# Exploring a minibinder's interface with a RimI-like enzyme

The target, a ribosomal protein S18 acetylase RimI-like enzyme from Paenibacillus: MEIRRAQTKDLELISELSEVWEKEDVTYGLKKNTTQYLQQYLNQELWVVTENEIVVGYLLGEVKSNNGLSVFKESDSLYFELEEIYVHPQYREQGFGTALLKRMIGEELTDRGIYRITVSTANKDWTKVMDFYNKNGFKTWTMTMFK

The starting minibinder, 94 residues long: DDDVVVTVRYPRVRRRRRGRRRSAADISPAEVEALIRRLAKQYRLVQLLEVRAARRGRGFDVRLKLRRLYERPNPALADARIIPQLQDQAENLL

Predicted complex (target, then binder):
Amino acid sequence: MEIRRAQTKDLELISELSEVWEKEDVTYGLKKNTTQYLQQYLNQELWVVTENEIVVGYLLGEVKSNNGLSVFKESDSLYFELEEIYVHPQYREQGFGTALLKRMIGEELTDRGIYRITVSTANKDWTKVMDFYNKNGFKTWTMTMFK
Amino acid sequence: DDDVVVTVRYPRVRRRRRGRRRSAADISPAEVEALIRRLAKQYRLVQLLEVRAARRGRGFDVRLKLRRLYERPNPALADARIIPQLQDQAENLL
Repeated sequence: MEIRRAQTKDLELISELSEVWEKEDVTYGLKKNTTQYLQQYLNQELWVVTENEIVVGYLLGEVKSNNGLSVFKESDSLYFELEEIYVHPQYREQGFGTALLKRMIGEELTDRGIYRITVSTANKDWTKVMDFYNKNGFKTWTMTMFK
Repeated sequence: DDDVVVTVRYPRVRRRRRGRRRSAADISPAEVEALIRRLAKQYRLVQLLEVRAARRGRGFDVRLKLRRLYERPNPALADARIIPQLQDQAENLL
């Protein structure tokens, strides 16, 4: 597997992956990403994981200035907001999602001196998603539930 | 693309930093509005159209009118993230 920054040539494939995600109906309120929307992340963080040169997953988010988030110290000047991470259903449980996340957290962000990360999820399978993030050192900050 | 109108309550404004303590009575609604305007610029997926703060007891009620700028894959999640983060930041910084 290879993990790299996305290029313009990848945007249509990433958009198609996000449509698979939408059709799975596993995340509340999710809609596919248009290529126009994804283009903005080429200047932020947009990463792909490939297997045999096939784009099988992506990660997107933004590095932001820490302006008073209560979970971080004043000395934590930057943090990464992880907005989306997705792996095609046929490639799940093969470590692609973990590899994407570890490449971002353990290498890319660390090399830039960024150690704080936030993530939010509306996935219907809360237990699985929480286990994934807990195993990678995340702690719960807030939780919203409905009836 | 509907605009979002919410009222965020700050039931008690407290100090976060030593040596810069201020009572809640020393914080004006205009200061709260200015702070929220600065914080909202950090969130590129929304545009703050209007902010109005009104004193409520030892805190403030802050009405926000936000425009969503882009269709997002998780629109409900983006709203659920941005509003609580603005509240958290403002409470921590006030």

The site spans helix, strands and loops. The binder's loops meet the target's helical Y37, Q40 and Y41 and its loop around L30. The binder's second helix lies across target E81, S120, W141 and the loop from N67 to S70.

All structures and changes in binding described here are computed predictions, not measurements.

## Design 1: D88G

Q: Quick sanity check on D88G: predicted gain, loss, or wash?

A: A large loss. In the binder's second helix, D88 hydrogen-bonds to both the backbone and side chain of target S70 and rests against target W141. With glycine, the binder cannot be placed reliably, which suggests that the aspartate is an anchor. The starting design remains the current lead.

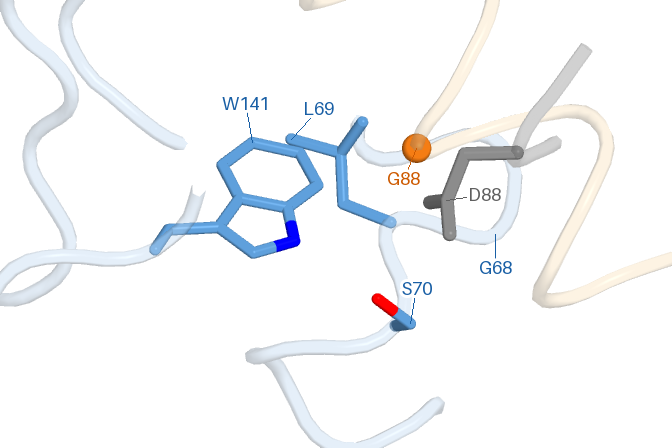
D88G near target G68, L69, S70 and W141, with the old side chain in gray, the new in orange and target residues in blue. Each close-up shows one of several predicted models, with close polar atoms joined by dashes; some don't hold up in repeat predictions, and the text doesn't count them.

## Design 2: R72A

Q: Evaluate R72A: is it modelled as a better binder, a worse binder, or equivalent?

A: Equivalent. The binder's loop residue R72 leans on target Y37, while alanine makes no lasting contact. The long arginine apparently brings little net benefit. The swap is not kept.

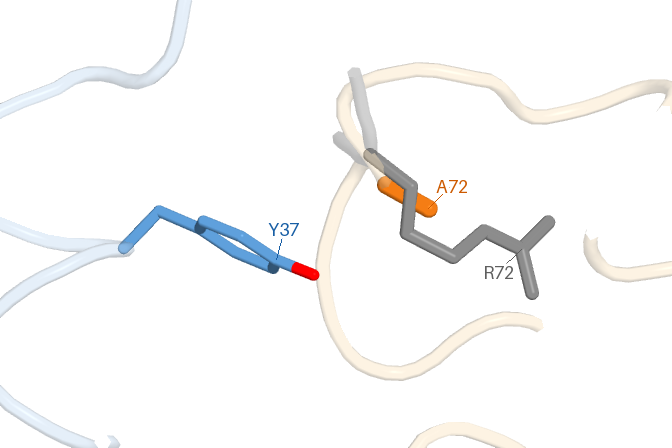
R72A beside target Y37.

## Design 3: R72E

Q: Would you kindly say whether R72E is predicted to improve on the current lead?

A: Yes, an improvement. Glutamate only grazes target Y37, where arginine rested against it, but nearby binder N74 gains a hydrogen bond to the backbone of target Y28 and contact with G29. Since alanine brought no gain, the acidic group itself may help the loop settle. R72E is carried forward.

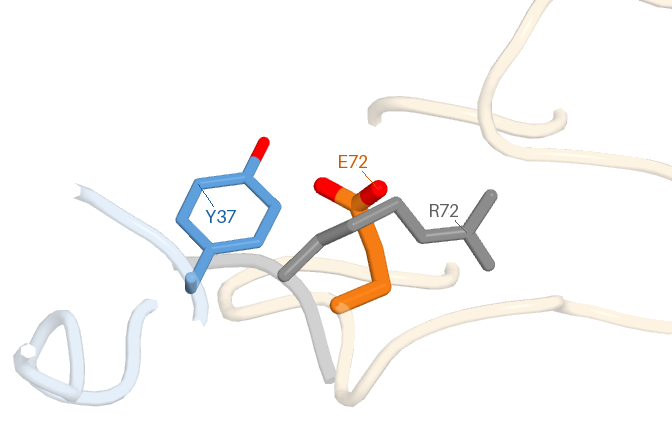
R72E beside target Y37.

## Design 4: P84F

Q: How does P84F look for predicted binding?

A: Poor; it deteriorates sharply. P84, in the binder's second helix, has no regular partner on the target, and the phenylalanine variant yields no trustworthy bound arrangement. The contacts do not explain the loss. The current lead stands.

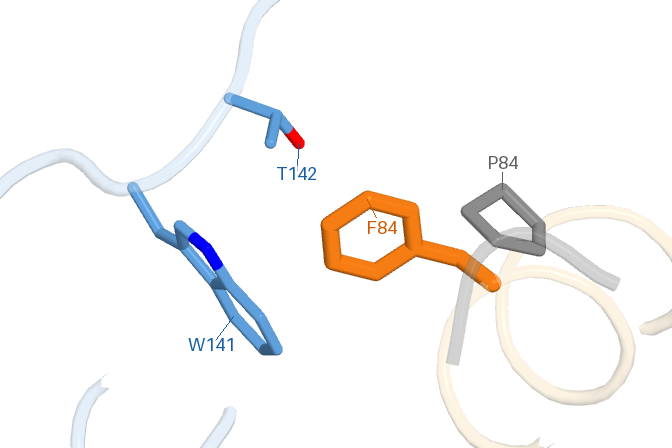
P84F laid onto the earlier design's pose, with target W141 and T142.

## Design 5: Q85V

Q: A quick check on Q85V: computed gain, loss, or wash?

A: A large loss. From the binder's second helix, Q85 touches target L69 and hydrogen-bonds to target E81. With valine, the binder's placement becomes uncertain. Valine's side chain cannot make that bond, and its branched shape suits helices poorly; either could matter. Glutamine stays.

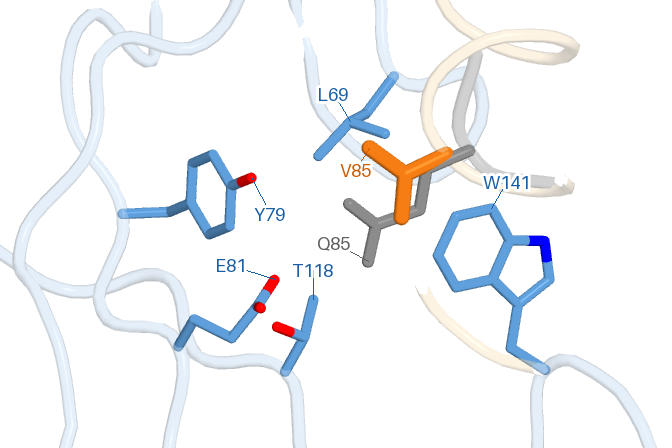
Q85V laid onto the earlier design's pose, with target L69, Y79, E81, T118 and W141.

## Design 6: L45K

Q: Evaluate L45K: better, worse, or equivalent in predicted binding?

A: Better. Leucine in this binder loop simply lies against target Y37. Lysine hydrogen-bonds to target Y37 and Y41 and forms a salt bridge with E83, although binder L77 loses contact with target A122. A patch of tyrosine hydroxyls and a carboxylate plausibly suits a charged amine more than a hydrocarbon tip. L45K joins R72E in the current lead.

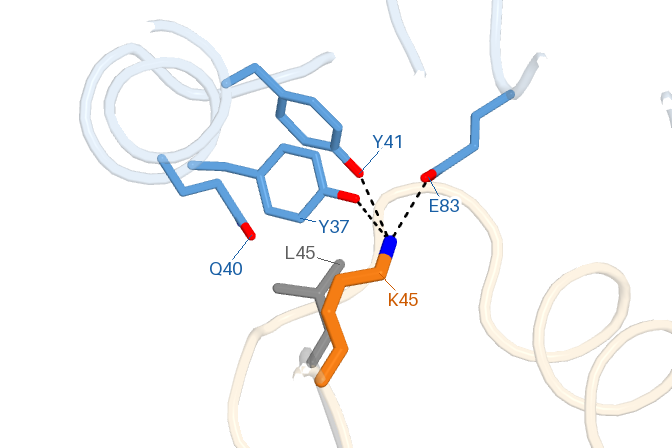
L45K among target Y37, Q40, Y41 and E83.

## Design 7: R81K

Q: Could you let me know whether R81K is expected to improve on the current lead?

A: No, roughly equal. R81, in the binder's second helix, sits against target E81 and forms a salt bridge with it. Lysine preserves the bridge and leans on target S120, so either positive side chain seems to serve. Arginine is retained.

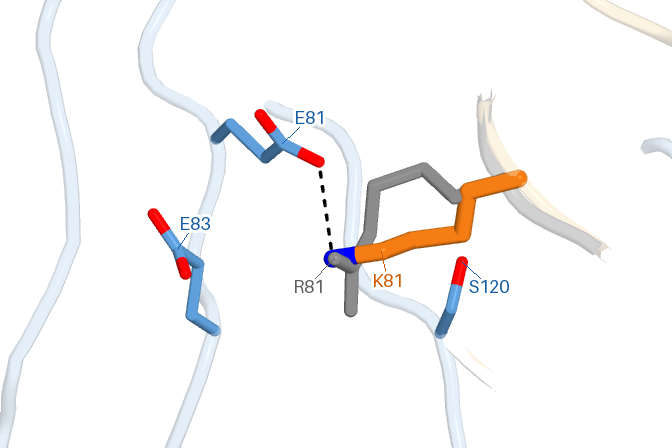
R81K with target E81, E83 and S120.

## Design 8: E71M

Q: How does E71M look for modelled binding?

A: Unremarkable, with binding about unchanged. Glutamate and methionine alike only brush target Y37 from this binder loop position, probably too lightly for charge or hydrophobicity to matter. The swap is set aside.

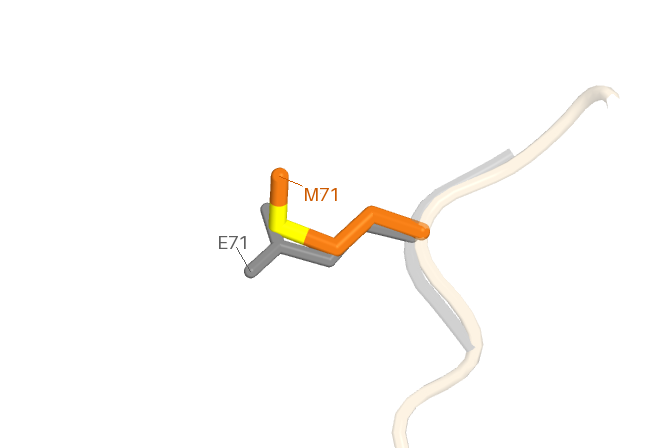
E71M, with no target residue close enough to be drawn.

## Design 9: L77E

Q: Quick check on L77E: predicted gain, loss, or wash?

A: A wash. L77, early in the binder's second helix, nestles against target S120 and T121. Glutamate hydrogen-bonds to S120 instead, apparently an even trade on this polar patch. Leucine stays.

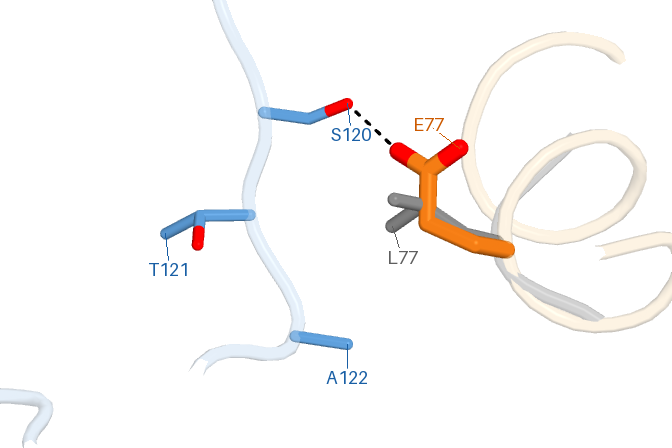
L77E near target S120, T121 and A122.

## Design 10: N74W

Q: Evaluate N74W: is it computed to bind better, worse, or equivalently?

A: Far worse. The binder's loop residue N74 hydrogen-bonds to the backbone of target Y28 and fits against G29 and L30. Tryptophan loses all of this and merely skims target E83.

Other contacts go too: binder R44 with target Q44, binder P73 with target N33, and the hydrogen bond that binder E72 makes to target Y37 in the current lead. The bulky ring probably cannot fit where the small amide does and displaces its neighbours. The swap is dropped.

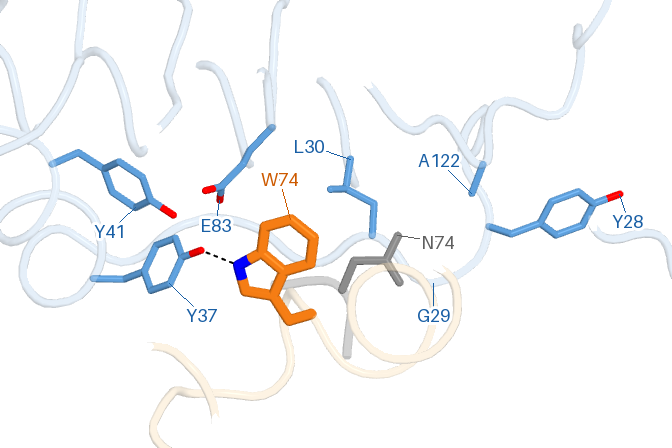
N74W with target residues including Y28, G29, L30 and E83.

## Design 11: R17G

Q: Would you kindly tell me whether R17G is a predicted improvement on the current lead?

A: No, roughly equal. R17, on the binder's second strand, forms a salt bridge with target E74, whereas glycine holds no contact. That bridge seems dispensable, as ion pairs exposed to water often are. The current lead is unchanged.

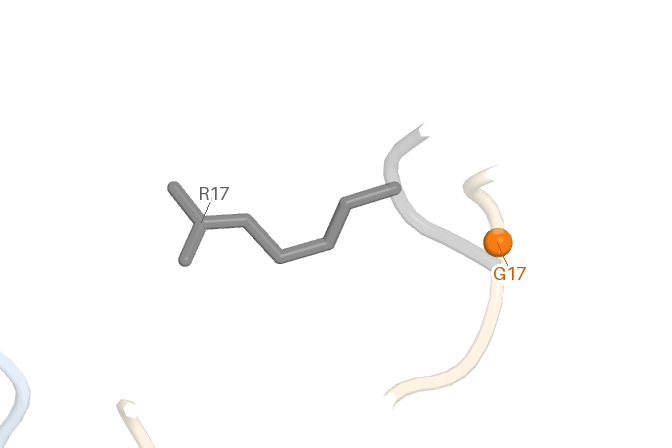
R17G, with the old binder laid onto the new pose and no target residue near enough to draw.

## Design 12: R12N

Q: How does R12N look for computed binding?

A: Unremarkable; it stays about the same. Neither arginine nor asparagine consistently reaches the target from this binder loop, which likely explains the indifference. The swap is not adopted.

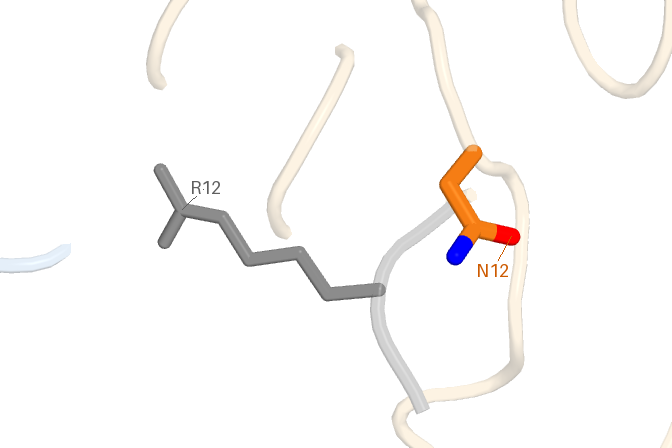
R12N, with the old binder laid onto the new pose and no target residue within drawing range.

## Design 13: R81G

Q: Sanity check on R81G: expected gain, loss, or wash?

A: A large loss. Glycine gives up the second helix's salt bridge to target E81 and makes no stable contact itself. Binder N74 also loses its hold on target Y28 and G29, though binder P73 gains contact with target K31. Since lysine was tolerated, the missing positive charge is a likely cause, and glycine may loosen the helix as well. R81 stays.

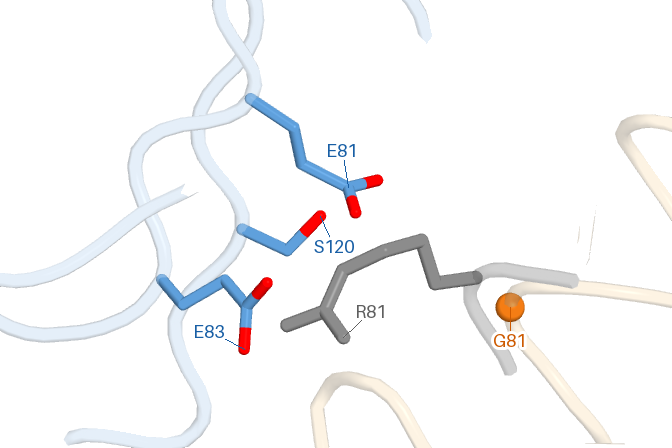
R81G with target E81, E83 and S120.

## Design 14: P75T

Q: Evaluate P75T: a better, worse, or equivalent binder by prediction?

A: Much worse. P75, at the start of the binder's second helix, only grazes target G29, and threonine has no persistent contact. Elsewhere, binder R44 parts from target Q44, binder Y70 parts from target Q40, and binder E72 loses its hydrogen bond to target Y37, while binder L77 gains target A122. Proline's rigid ring may therefore matter by shaping the adjoining loop. The swap is discarded.

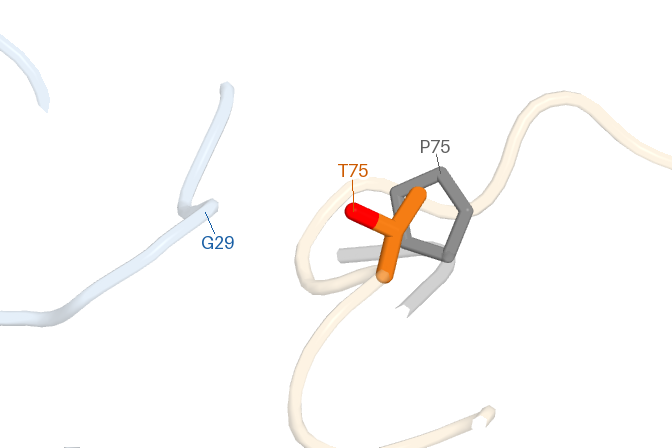
P75T beside target G29.

## Design 15: P84F

Q: Could you tell me whether P84F is predicted to improve on the current lead, which carries R72E and L45K?

A: Yes, an improvement. Where proline offered no lasting contact from the second helix, phenylalanine lies against target W141 and T142, and binder L39 gains contact with target N67. An aromatic ring is a plausible partner for tryptophan's broad face.

The same swap fared far worse in design 4, which lacked only L45K. Perhaps the lysine steadies the complex enough for the ring to settle, though the contacts do not establish this. P84F is carried forward.

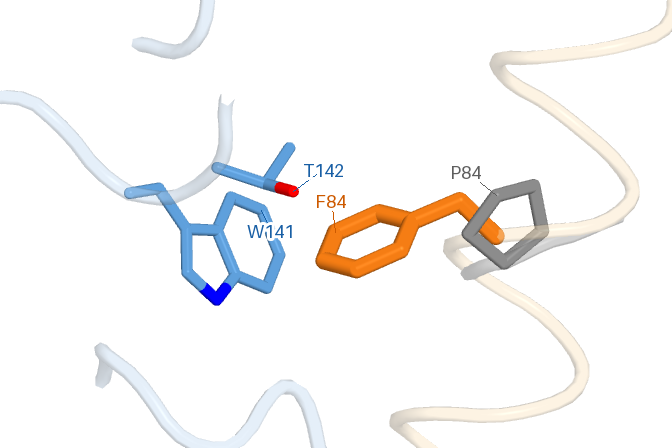
P84F with target W141 and T142.

## Design 16: E71P

Q: How does E71P look for predicted binding?

A: Unremarkable, with little change. Like glutamate, proline scarcely reaches target Y37. Binder L77 gains contact with target A122, while binder Y43 loses contact with target K64. Together with E71M, this suggests a tolerant loop position. The swap is not kept.

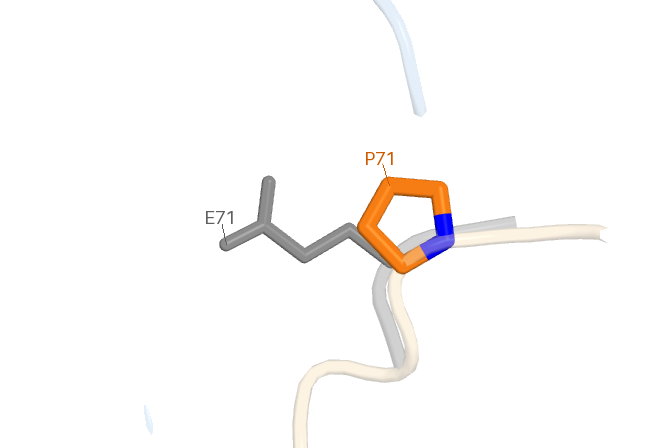
E71P, with no target residue close enough to appear.

## The resulting binder

The best overall is design 15, which carries L45K, R72E and P84F. It is predicted to bind far better than the starting design, and its interface is modelled with confidence.

Its sequence: DDDVVVTVRYPRVRRRRRGRRRSAADISPAEVEALIRRLAKQYRKVQLLEVRAARRGRGFDVRLKLRRLYEEPNPALADARIIFQLQDQAENLL

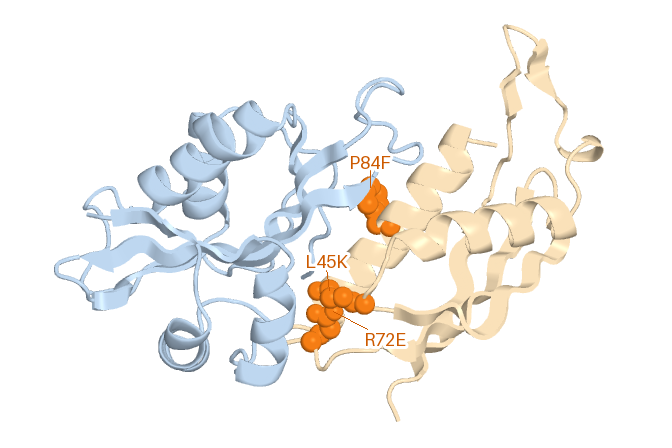
The whole final complex, with the target in pale blue, the binder in pale orange and the side chains changed from the start as orange spheres.

## What this target wants from a binder

Along the binder's second helix, the predictions favor aspartate at 88 for target S70, glutamine at 85 for target Y79 and E81, and arginine or lysine at 81 for target E81. Phenylalanine at 84 adds contact with target W141, but helps only in the design that also has K45. Binder Q89, N92 and L93 line the target's N67 to S70 loop, though no swap tests them.

In the binder's loops, the predictions favor lysine at 45 for target Y37, Y41 and E83, glutamate at 72 beside target Y37, and a compact asparagine at 74 against the target backbone, followed by proline at 75. Binder positions 12, 17, 71 and 77 tolerate the swaps tried.

The predictions argue against glycine at binder positions 81 or 88, valine at 85, bulky tryptophan at 74 and threonine in place of the rigid proline at 75.